# Designing a minibinder against a Rieske domain-containing protein

The target is a Rieske domain-containing protein from Ktedonobacterales, and the binder is a helical minibinder of 78 residues. All structures and outcomes here are computed predictions, untested by experiment.

Target sequence: MQYHVCHESDIPRGERRSYTVKNIPITLIHSEHGEFYAIYSICPHQRGPLGEGTLTGLTEANQPGDEFGYSRAGEIIRCPWHSFAFDVTTGSCLTAPDKYRVRTYQVKVDKQEVFLEI

Starting binder: SNYMYMDKDLLMDLINVLVLMEIDDEGNSLYQIYKQIEPDKKEVLEVVKKVEKKIKEGKFKEKDVKEAKKLIEEIKKQ

Predicted starting complex, target first:
């Protein structure tokens, strides 16, 4: 089923906003590159408020001396309780992808209105 | 002895697995029970019966099924 949630301007790029949709706690994320994502608002680690987390991008440098790269701004959300970070596009935990995963939902934008598929 | 008290941490763990499995109706029903001041174990178990049926009839990742069954067993033992 498809549910109307908000107007796209309700969530500026790089921001996120929490909603209850069909009794489900869901967080909508508007990435820095203009895409919308939706995740379940409760962190799988210890039930923290993932939807209140900090949005960031991805900093990549695995070895000392490597030049740091930054990408995917607004596509990583970090739980405020224990700092586990999740990829909002896949729901995978960055540091423990085989242990923690959060449910994602399909988002559709039609005429600047944001809809959620549940 | 009356074990009407429901372990809310255990209930939320089950809800999270069900949401991951896209068992949304039952996951949402359990979340509404979870929000009650004193969640009713009888209501939880009625929803759990529906979950067990969906797990039996559906196709889900083996890891998720194993975790859901473990949590259901723990809930029943309370």
């Amino acid at each position: 089923m498809q549910y109307h949630v908000c107007h796209e301007s309700d969530i500026p790029r790089g921001e996120r906003r929490s909603y209850t949709v069909k009794n489900i706690p869901i967080t909508l994320i508007h990435s820095e590159h203009g895409e919308f994502y939706a995740i379940y608002s409760i962190c799988p680690h210890q039930r923290g408020p993932l939807g209140e987390g900090t949005l960031t991008g991805l900093t990549e440098a695995n070895q000392p001396g490597d030049e740091f790269g930054y990408s995917r701004a607004g596509e990583i959300i970090r739980c405020p309780w224990h700092s586990f970070a999740f990829d909002v596009t896949t729901g995978s935990c960055l540091t423990a992808p085989d242990k923690y995963r959060v449910r994602t939902y399909q988002v559709k934008v039609d005429k600047q209105e944001v809809f959620l598929e549940i | 002895s009356n074990y009407m008290y429901m372990d809310k941490d255990l209930l939320m763990d089950l809800i999270n697995v069900l949401v991951l499995m896209e068992i949304d109706d039952e996951g949402n029903s359990l979340y509404q029970i979870y929000k009650q001041i004193e969640p009713d174990k009888k209501e939880v178990l009625e929803v759990v019966k529906k979950v067990e049926k969906k797990i039996k009839e559906g196709k889900f990742k083996e890891k998720d099924v194993k975790e859901a069954k473990k949590l259901i067993e723990e809930i029943k033992k309370q």

The binder's first helix lies along target Tyr40, Ile42, Arg47 and residues 101 to 103. Its second helix meets target Asn23, Ile24 and Pro25, and its fourth approaches target Asp98 and Arg101. Binder aspartates form salt bridges with all three of the target's arginines at this site: Arg47, Arg101 and Arg103.

Each variant makes substitutions in the reference, the best binder so far, which at first is the starting design.

## Asp13Gln and Lys63Arg

Asp13 forms a salt bridge with target Arg47, and Lys63 hydrogen-bonds to the backbone of target Asp98. What happens when the first loses its charge and the second grows?

Result: The variant ranks lower, with no reliable binding pose. Glutamine cannot balance arginine's charge, which may contribute.

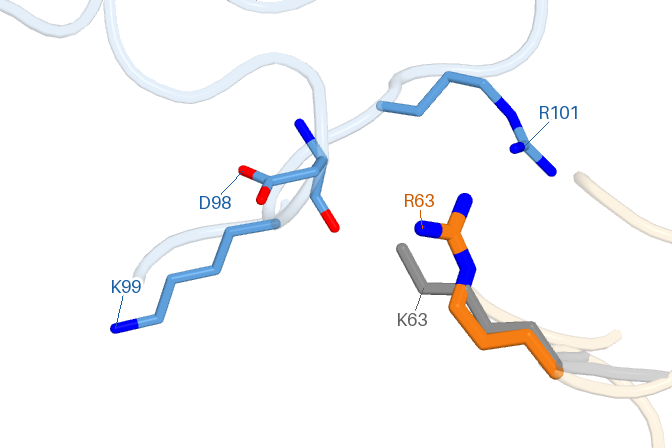
Lys63Arg near target Asp98 and Arg101, overlaid on the earlier pose, with old side chains gray, new ones orange and target residues blue. Dashes in these pictures mark polar contacts in a single prediction; the description keeps to bonds found in a majority of the models.

## Asn16Leu and Tyr31Trp

Asn16 grazes target Tyr40 and residues 42 to 44, while Tyr31 rests on target Pro25. Do more hydrophobic side chains suit them?

Result: The modelled interface deteriorates, and the binder's placement becomes uncertain. Tryptophan may be too bulky here, though leucine could also be responsible.

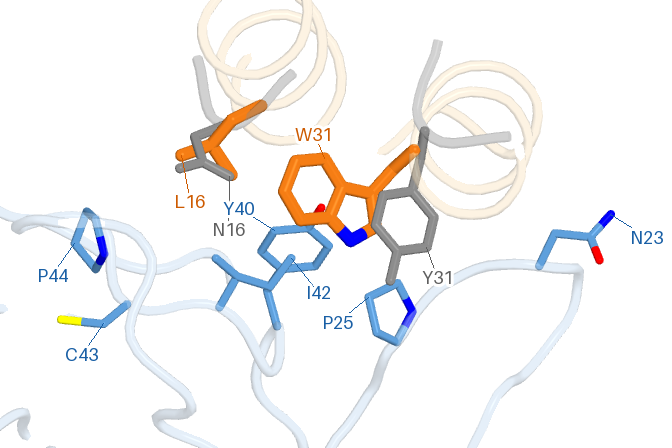
Asn16Leu and Tyr31Trp, overlaid on the earlier pose near target Pro25, Tyr40 and Ile42.

## Tyr31His and Gln32Leu

Tyr31 lies on target Pro25, and Gln32 contacts target Asn23, hydrogen-bonding to its backbone. How do a smaller ring and a nonpolar neighbor fare?

Result: This variant ranks higher and becomes the reference. His31 keeps the Pro25 contact, adds target Asn23 and Tyr40, and hydrogen-bonds to the tyrosine. Leu32 still touches Asn23 but loses the hydrogen bond. The compact polar ring plausibly fits better, although the substitutions were not tested separately.

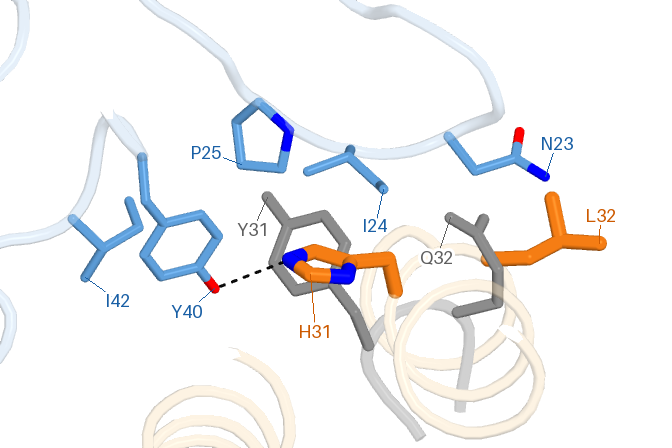
Tyr31His and Gln32Leu beside target Asn23, Pro25 and Tyr40.

## Asp9Gln and Ile15Tyr

Asp9 pairs with target Arg47, and Ile15 only brushes target Tyr40. What comes of a neutral amide and an aromatic ring?

Result: Binding is predicted to weaken greatly, with no dependable pose. Lost charge pairing or crowding by the new tyrosine could explain it.

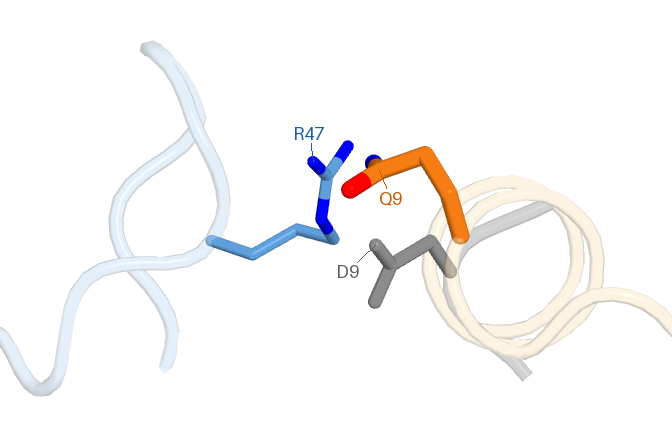
Asp9Gln, overlaid on the earlier pose beside target Arg47.

## Val19Thr and Glu22Pro

Val19 sits against target Tyr40 and Arg103, with a backbone hydrogen bond to the arginine. Glu22, in the following loop, also touches Arg103. How do a hydroxyl and a rigid ring change things?

Result: The variant ranks far lower and lacks a credible pose. Threonine brings polarity to a hydrophobic contact, and proline may distort the loop.

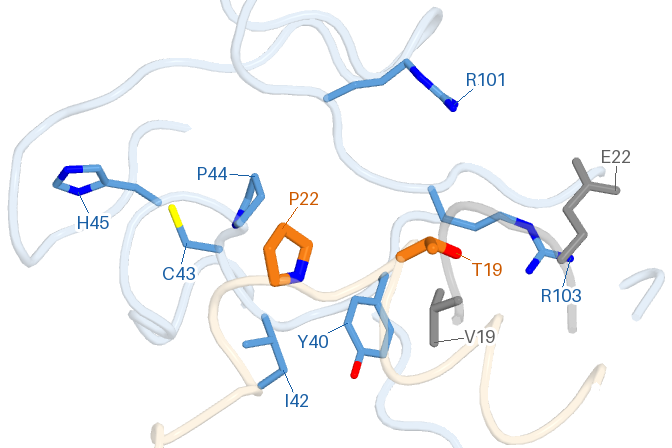
Val19Thr and Glu22Pro, overlaid on the earlier pose near target Tyr40 and Arg103.

## Asp9Phe and Asp24Asn

These aspartates form salt bridges with target Arg47 and Arg103, respectively. What if both become uncharged?

Result: The modelled interface deteriorates sharply, leaving the placement unresolved. Removing two acids opposite a positive surface is the likely cause.

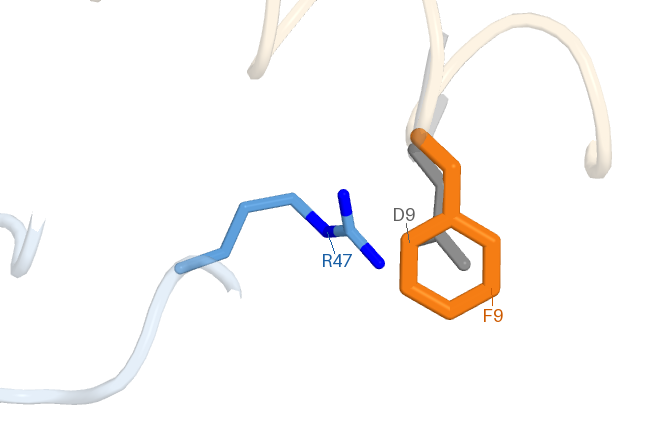
Asp9Phe, overlaid on the earlier pose beside target Arg47.

## Asn28Gly and Glu62Lys

Asn28 leans on target Ile24, while Glu62 has no lasting target contact. What follows from removing one side chain and reversing the other's charge?

Result: The variant ranks far higher, and both substitutions carry forward. Gly28 just skims target residues 22 to 24, and Lys62 makes no steady contact. Binder Asp24 now reaches target Ile24, while binder His31 leaves target Asn23. Glycine may let the second helix settle differently, but these contacts hardly explain so large a gain.

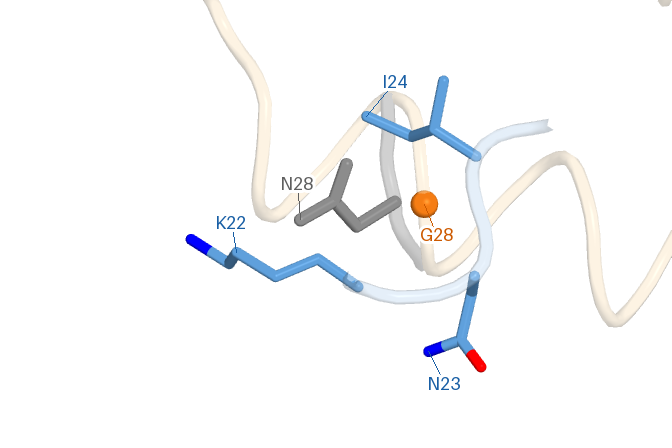
Asn28Gly opposite target Lys22, Asn23 and Ile24.

## Asp13Leu and Val19Ile

Asp13 pairs with target Arg47, and Val19 lies against target Tyr40 and Arg103. Is more hydrocarbon useful at these positions?

Result: Predicted binding weakens markedly, and no clear pose emerges. Leucine forfeits the salt bridge, and isoleucine may overfill valine's place.

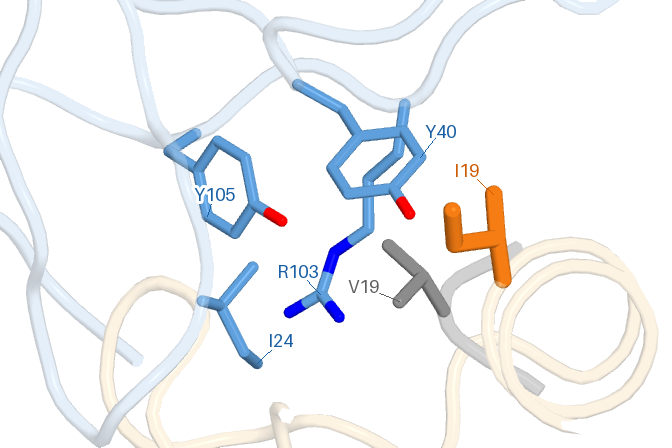
Val19Ile, overlaid on the earlier pose near target Tyr40 and Arg103.

## Asn16Met and Val19Pro

In the reference, Asn16 touches and hydrogen-bonds to target Tyr40, and Val19 contacts target Tyr40 and Arg103. How does the first helix take methionine and proline?

Result: This pair ranks far lower, without a trustworthy pose. Methionine gives up the hydrogen bond and proline constrains the backbone, but nothing shows that either is harmful alone.

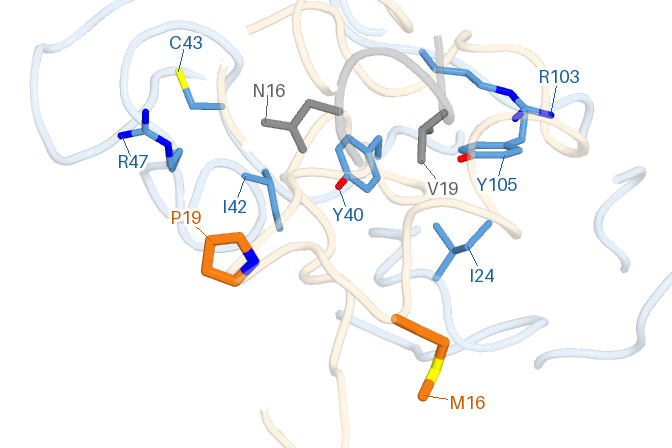
Asn16Met and Val19Pro, overlaid on the earlier pose near target Tyr40, Ile42 and Arg103.

## Asn16Tyr and Val19Ile

Asn16 and Val19 both touch target Tyr40. What happens when both are enlarged?

Result: The modelled interface deteriorates severely, and the pose is uncertain. Crowding around Tyr40 is plausible. Both variants containing Ile19 lose heavily, though each carries another substitution.

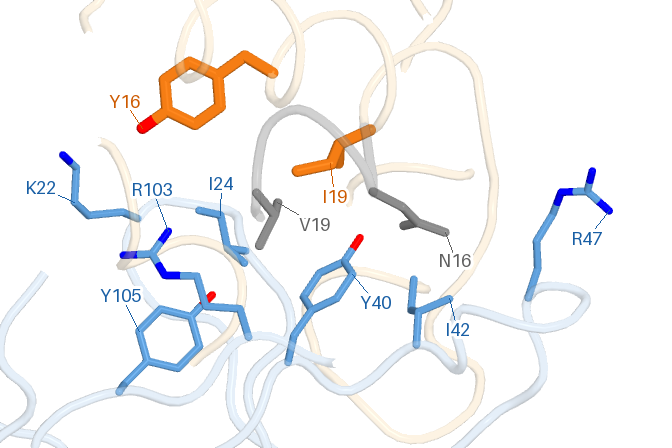
Asn16Tyr and Val19Ile, overlaid on the earlier pose near target Tyr40 and Arg103.

## Leu20Phe and Asp24Gly

Leu20 rests on target Arg101 and Arg103. Asp24 pairs with Arg103 and touches target Ile24 and Ile118. What does enlarging one and trimming the other do?

Result: The variant falls far below the reference, with no convincing placement. Glycine removes both charge and packing, which phenylalanine apparently cannot offset.

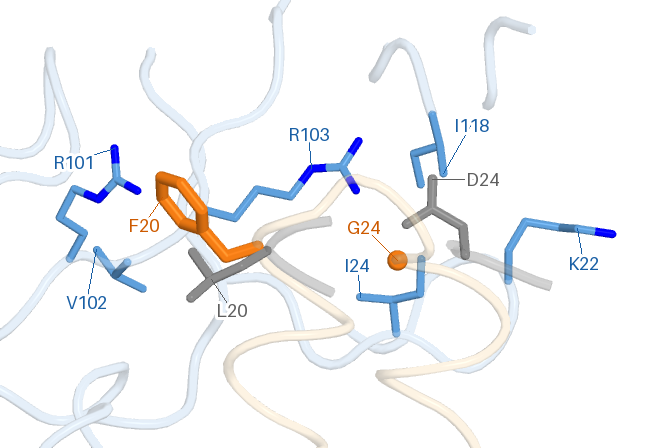
Leu20Phe and Asp24Gly near target Arg101, Arg103 and Ile118.

## Asn16Met and Gly27Leu

Asn16 hydrogen-bonds to target Tyr40, while Gly27 has no persistent target contact. How do two nonpolar side chains fit here?

Result: Binding is predicted to strengthen, making this the reference. Met16 spreads across target Tyr40, Ile42 and Pro44, and Leu27 meets target Ile24. Binder Asp9 stops packing against target Arg47, and binder Leu20 leaves target Arg101. The added hydrophobic contact probably outweighs these losses and the missing hydrogen bond. Met16 lost alongside Pro19, so its context seems to matter.

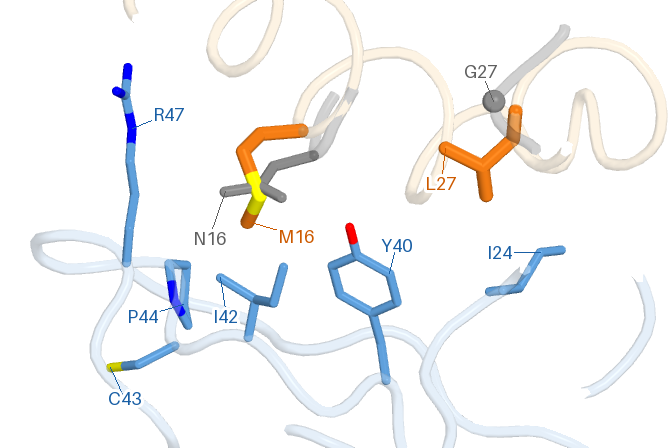
Asn16Met and Gly27Leu beside target Ile24, Tyr40, Ile42 and Pro44.

## Asp24Gln and His31Asp

Asp24 pairs with target Arg103 and touches target Ile24 and Ile118. His31 lies on target Pro25 and Tyr40, hydrogen-bonding to the latter. What if the negative charge moves from 24 to 31?

Result: The variant ranks far lower and cannot be placed reliably. It probably suffers from losing a salt bridge and putting an acid against largely nonpolar rings.

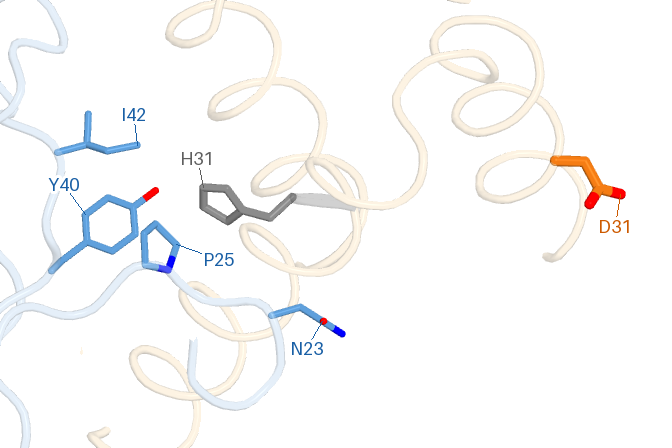
His31Asp, overlaid on the earlier pose near target Pro25 and Tyr40.

## Met16Lys and Gly28Gln

Met16 covers target Tyr40, Ile42 and Pro44, and Gly28 skims target residues 22 to 24. How do long polar side chains compare?

Result: Predicted binding weakens steeply, with no settled pose. Lysine brings charge to a hydrophobic patch near target Arg47, and glutamine may obstruct the second helix.

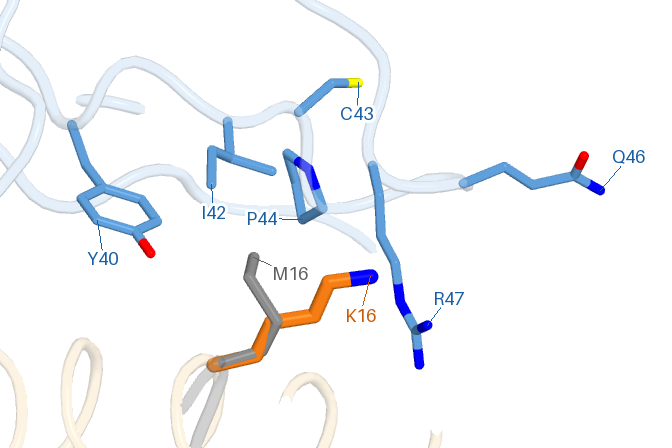
Met16Lys, overlaid on the earlier pose near target Tyr40, Ile42 and Arg47.

## Met12Lys and Leu32Glu

Met12 contacts target Ile42 and Arg47, and Leu32 touches target Asn23. What is the effect of charging both?

Result: The modelled interface deteriorates greatly. Lys12 keeps only Arg47, Glu32 stays on Asn23, and binder Leu20 loses target Arg103. Repulsion between lysine and arginine is a likely contributor.

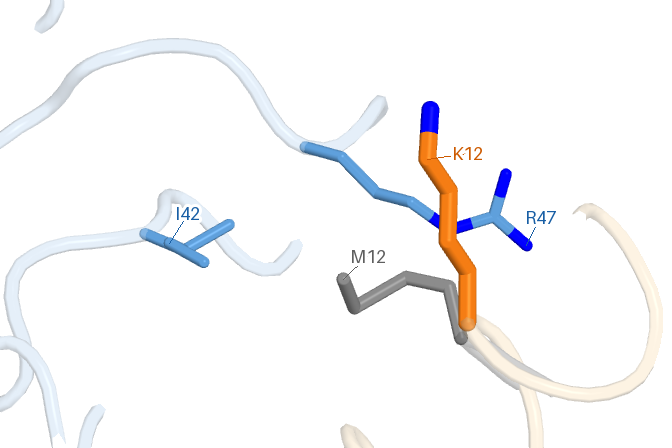
Met12Lys beside target Ile42 and Arg47.

## Val19Asp and Glu22Trp

Val19 and Glu22 both touch target Arg103, and Val19 also meets target Tyr40. How do an acid at 19 and a large ring at 22 perform?

Result: The variant ranks far lower. Both residues keep their packing partners, and Asp19 hydrogen-bonds to target Tyr105, but the backbone bond to Arg103 disappears, as does binder Leu20's contact with it. The new bond may not repay the cost of partly burying a charge.

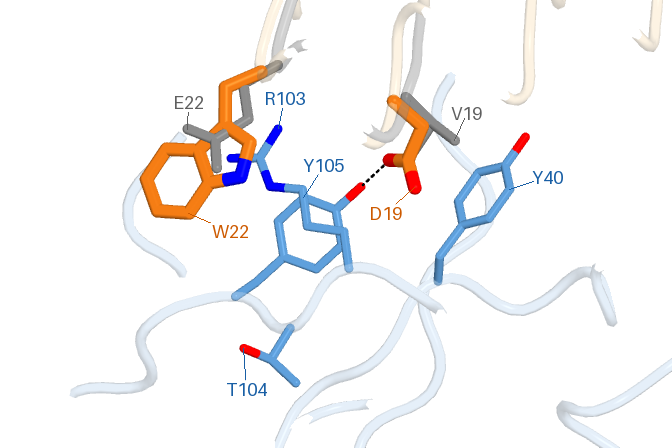
Val19Asp and Glu22Trp near target Tyr40, Arg103 and Tyr105.

## Glu22Arg and Asp25Glu

Glu22 touches target Arg103, and Asp25 forms a salt bridge with target Lys22. What follows from reversing one charge and lengthening the other side chain?

Result: Binding is predicted to weaken substantially, and the pose becomes doubtful. Arginine facing arginine is the more obvious suspect, since Glu25 preserves its charge.

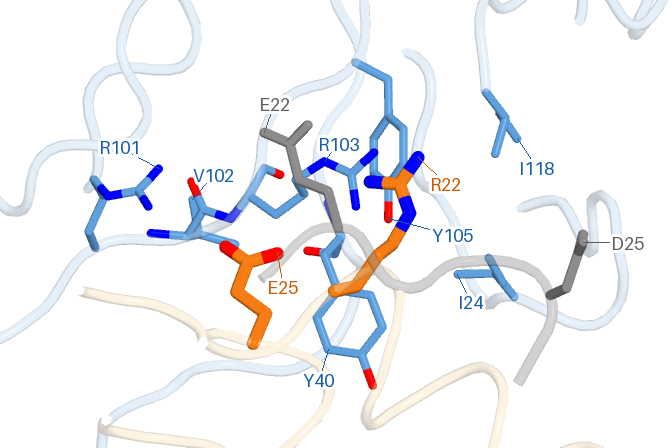
Glu22Arg and Asp25Glu, overlaid on the earlier pose near target Arg101 and Arg103.

## Val19Ala and Leu27Gly

Val19 contacts target Tyr40 and Arg103, and Leu27 rests on target Ile24. What happens when both shrink?

Result: This variant ranks far lower, with no secure placement. Both substitutions remove hydrophobic surface, probably leaving gaps.

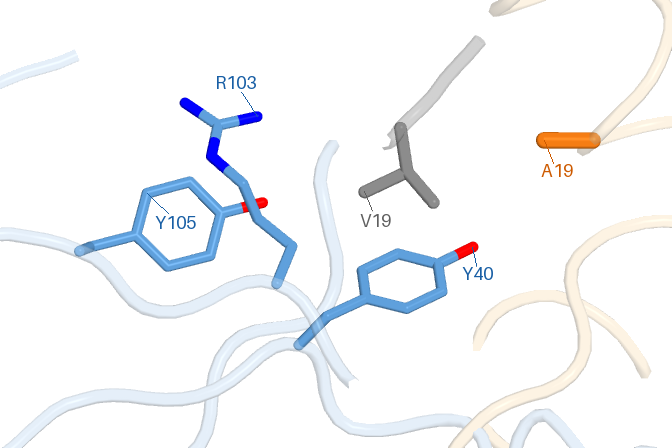
Val19Ala, overlaid on the earlier pose near target Tyr40 and Arg103.

## Val19Pro and Leu32Gln

Val19 lies against target Tyr40 and Arg103, and Leu32 touches target Asn23. How does proline fare when position 32 returns to glutamine?

Result: The modelled interface improves, and the variant becomes the reference. Pro19 keeps valine's contacts, including the backbone hydrogen bond to Arg103, and Gln32 stays on Asn23. Binder Leu20 regains target Arg101, and binder Leu27 reaches target Tyr40. Binder Met12, Met16 and Asp24 lose target Ile42, Pro44 and Ile24, respectively.

Met16 and Pro19 lost together earlier, when the binder had Gly27 and Leu32. Leu27 or Gln32 may therefore make the pair workable.

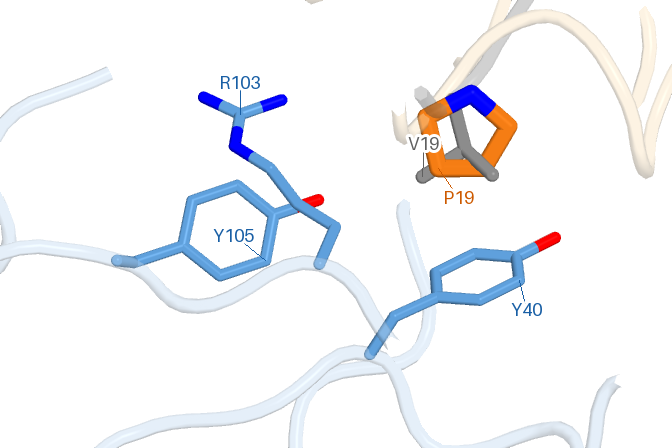
Val19Pro beside target Tyr40, Arg103 and Tyr105.

## The final design

The best design carries Asn16Met, Val19Pro, Gly27Leu, Asn28Gly, Tyr31His and Glu62Lys. It ranks far above the start, and its interface is predicted with confidence.

Final binder: SNYMYMDKDLLMDLIMVLPLMEIDDELGSLHQIYKQIEPDKKEVLEVVKKVEKKIKEGKFKKKDVKEAKKLIEEIKKQ

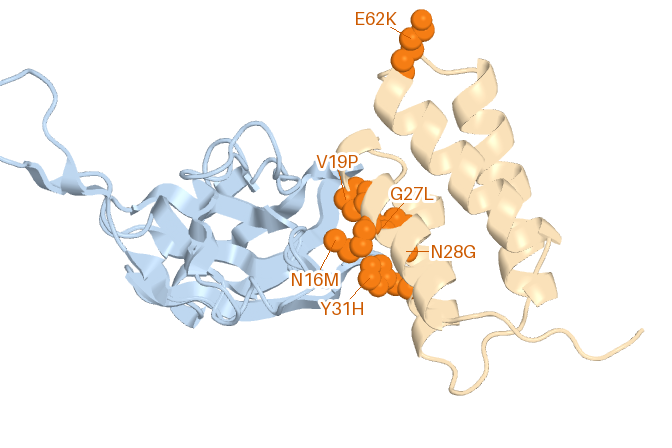
The final complex, with the target pale blue, the binder pale orange and changed side chains as orange spheres.

## What this target wants from a binder

Because substitutions came in pairs, preferences at single positions are inferences. The predictions favor a largely hydrophobic center around target Tyr40: flexible methionine at binder position 16, compact valine or, in a suitable context, proline at 19, and leucine at 27, which also covers target Ile24. Histidine at 31 adds packing and a hydrogen bond to Tyr40, while glycine at 28 may give the second helix room.

Around this center, they favor acids facing the target's positive residues, with binder Asp13, Asp24 and Asp25 paired to target Arg47, Arg103 and Lys22, respectively. Binder Met12, Leu20 and Glu22 pack along the target's arginines.

The predictions discourage neutralizing binder Asp9, Asp13 or Asp24, placing positive charge at 12, 16 or 22, and putting acids at 19 or 31. They also disfavor bulkier aromatic side chains at 16 or 31, and stripping hydrophobic surface from 19 and 27.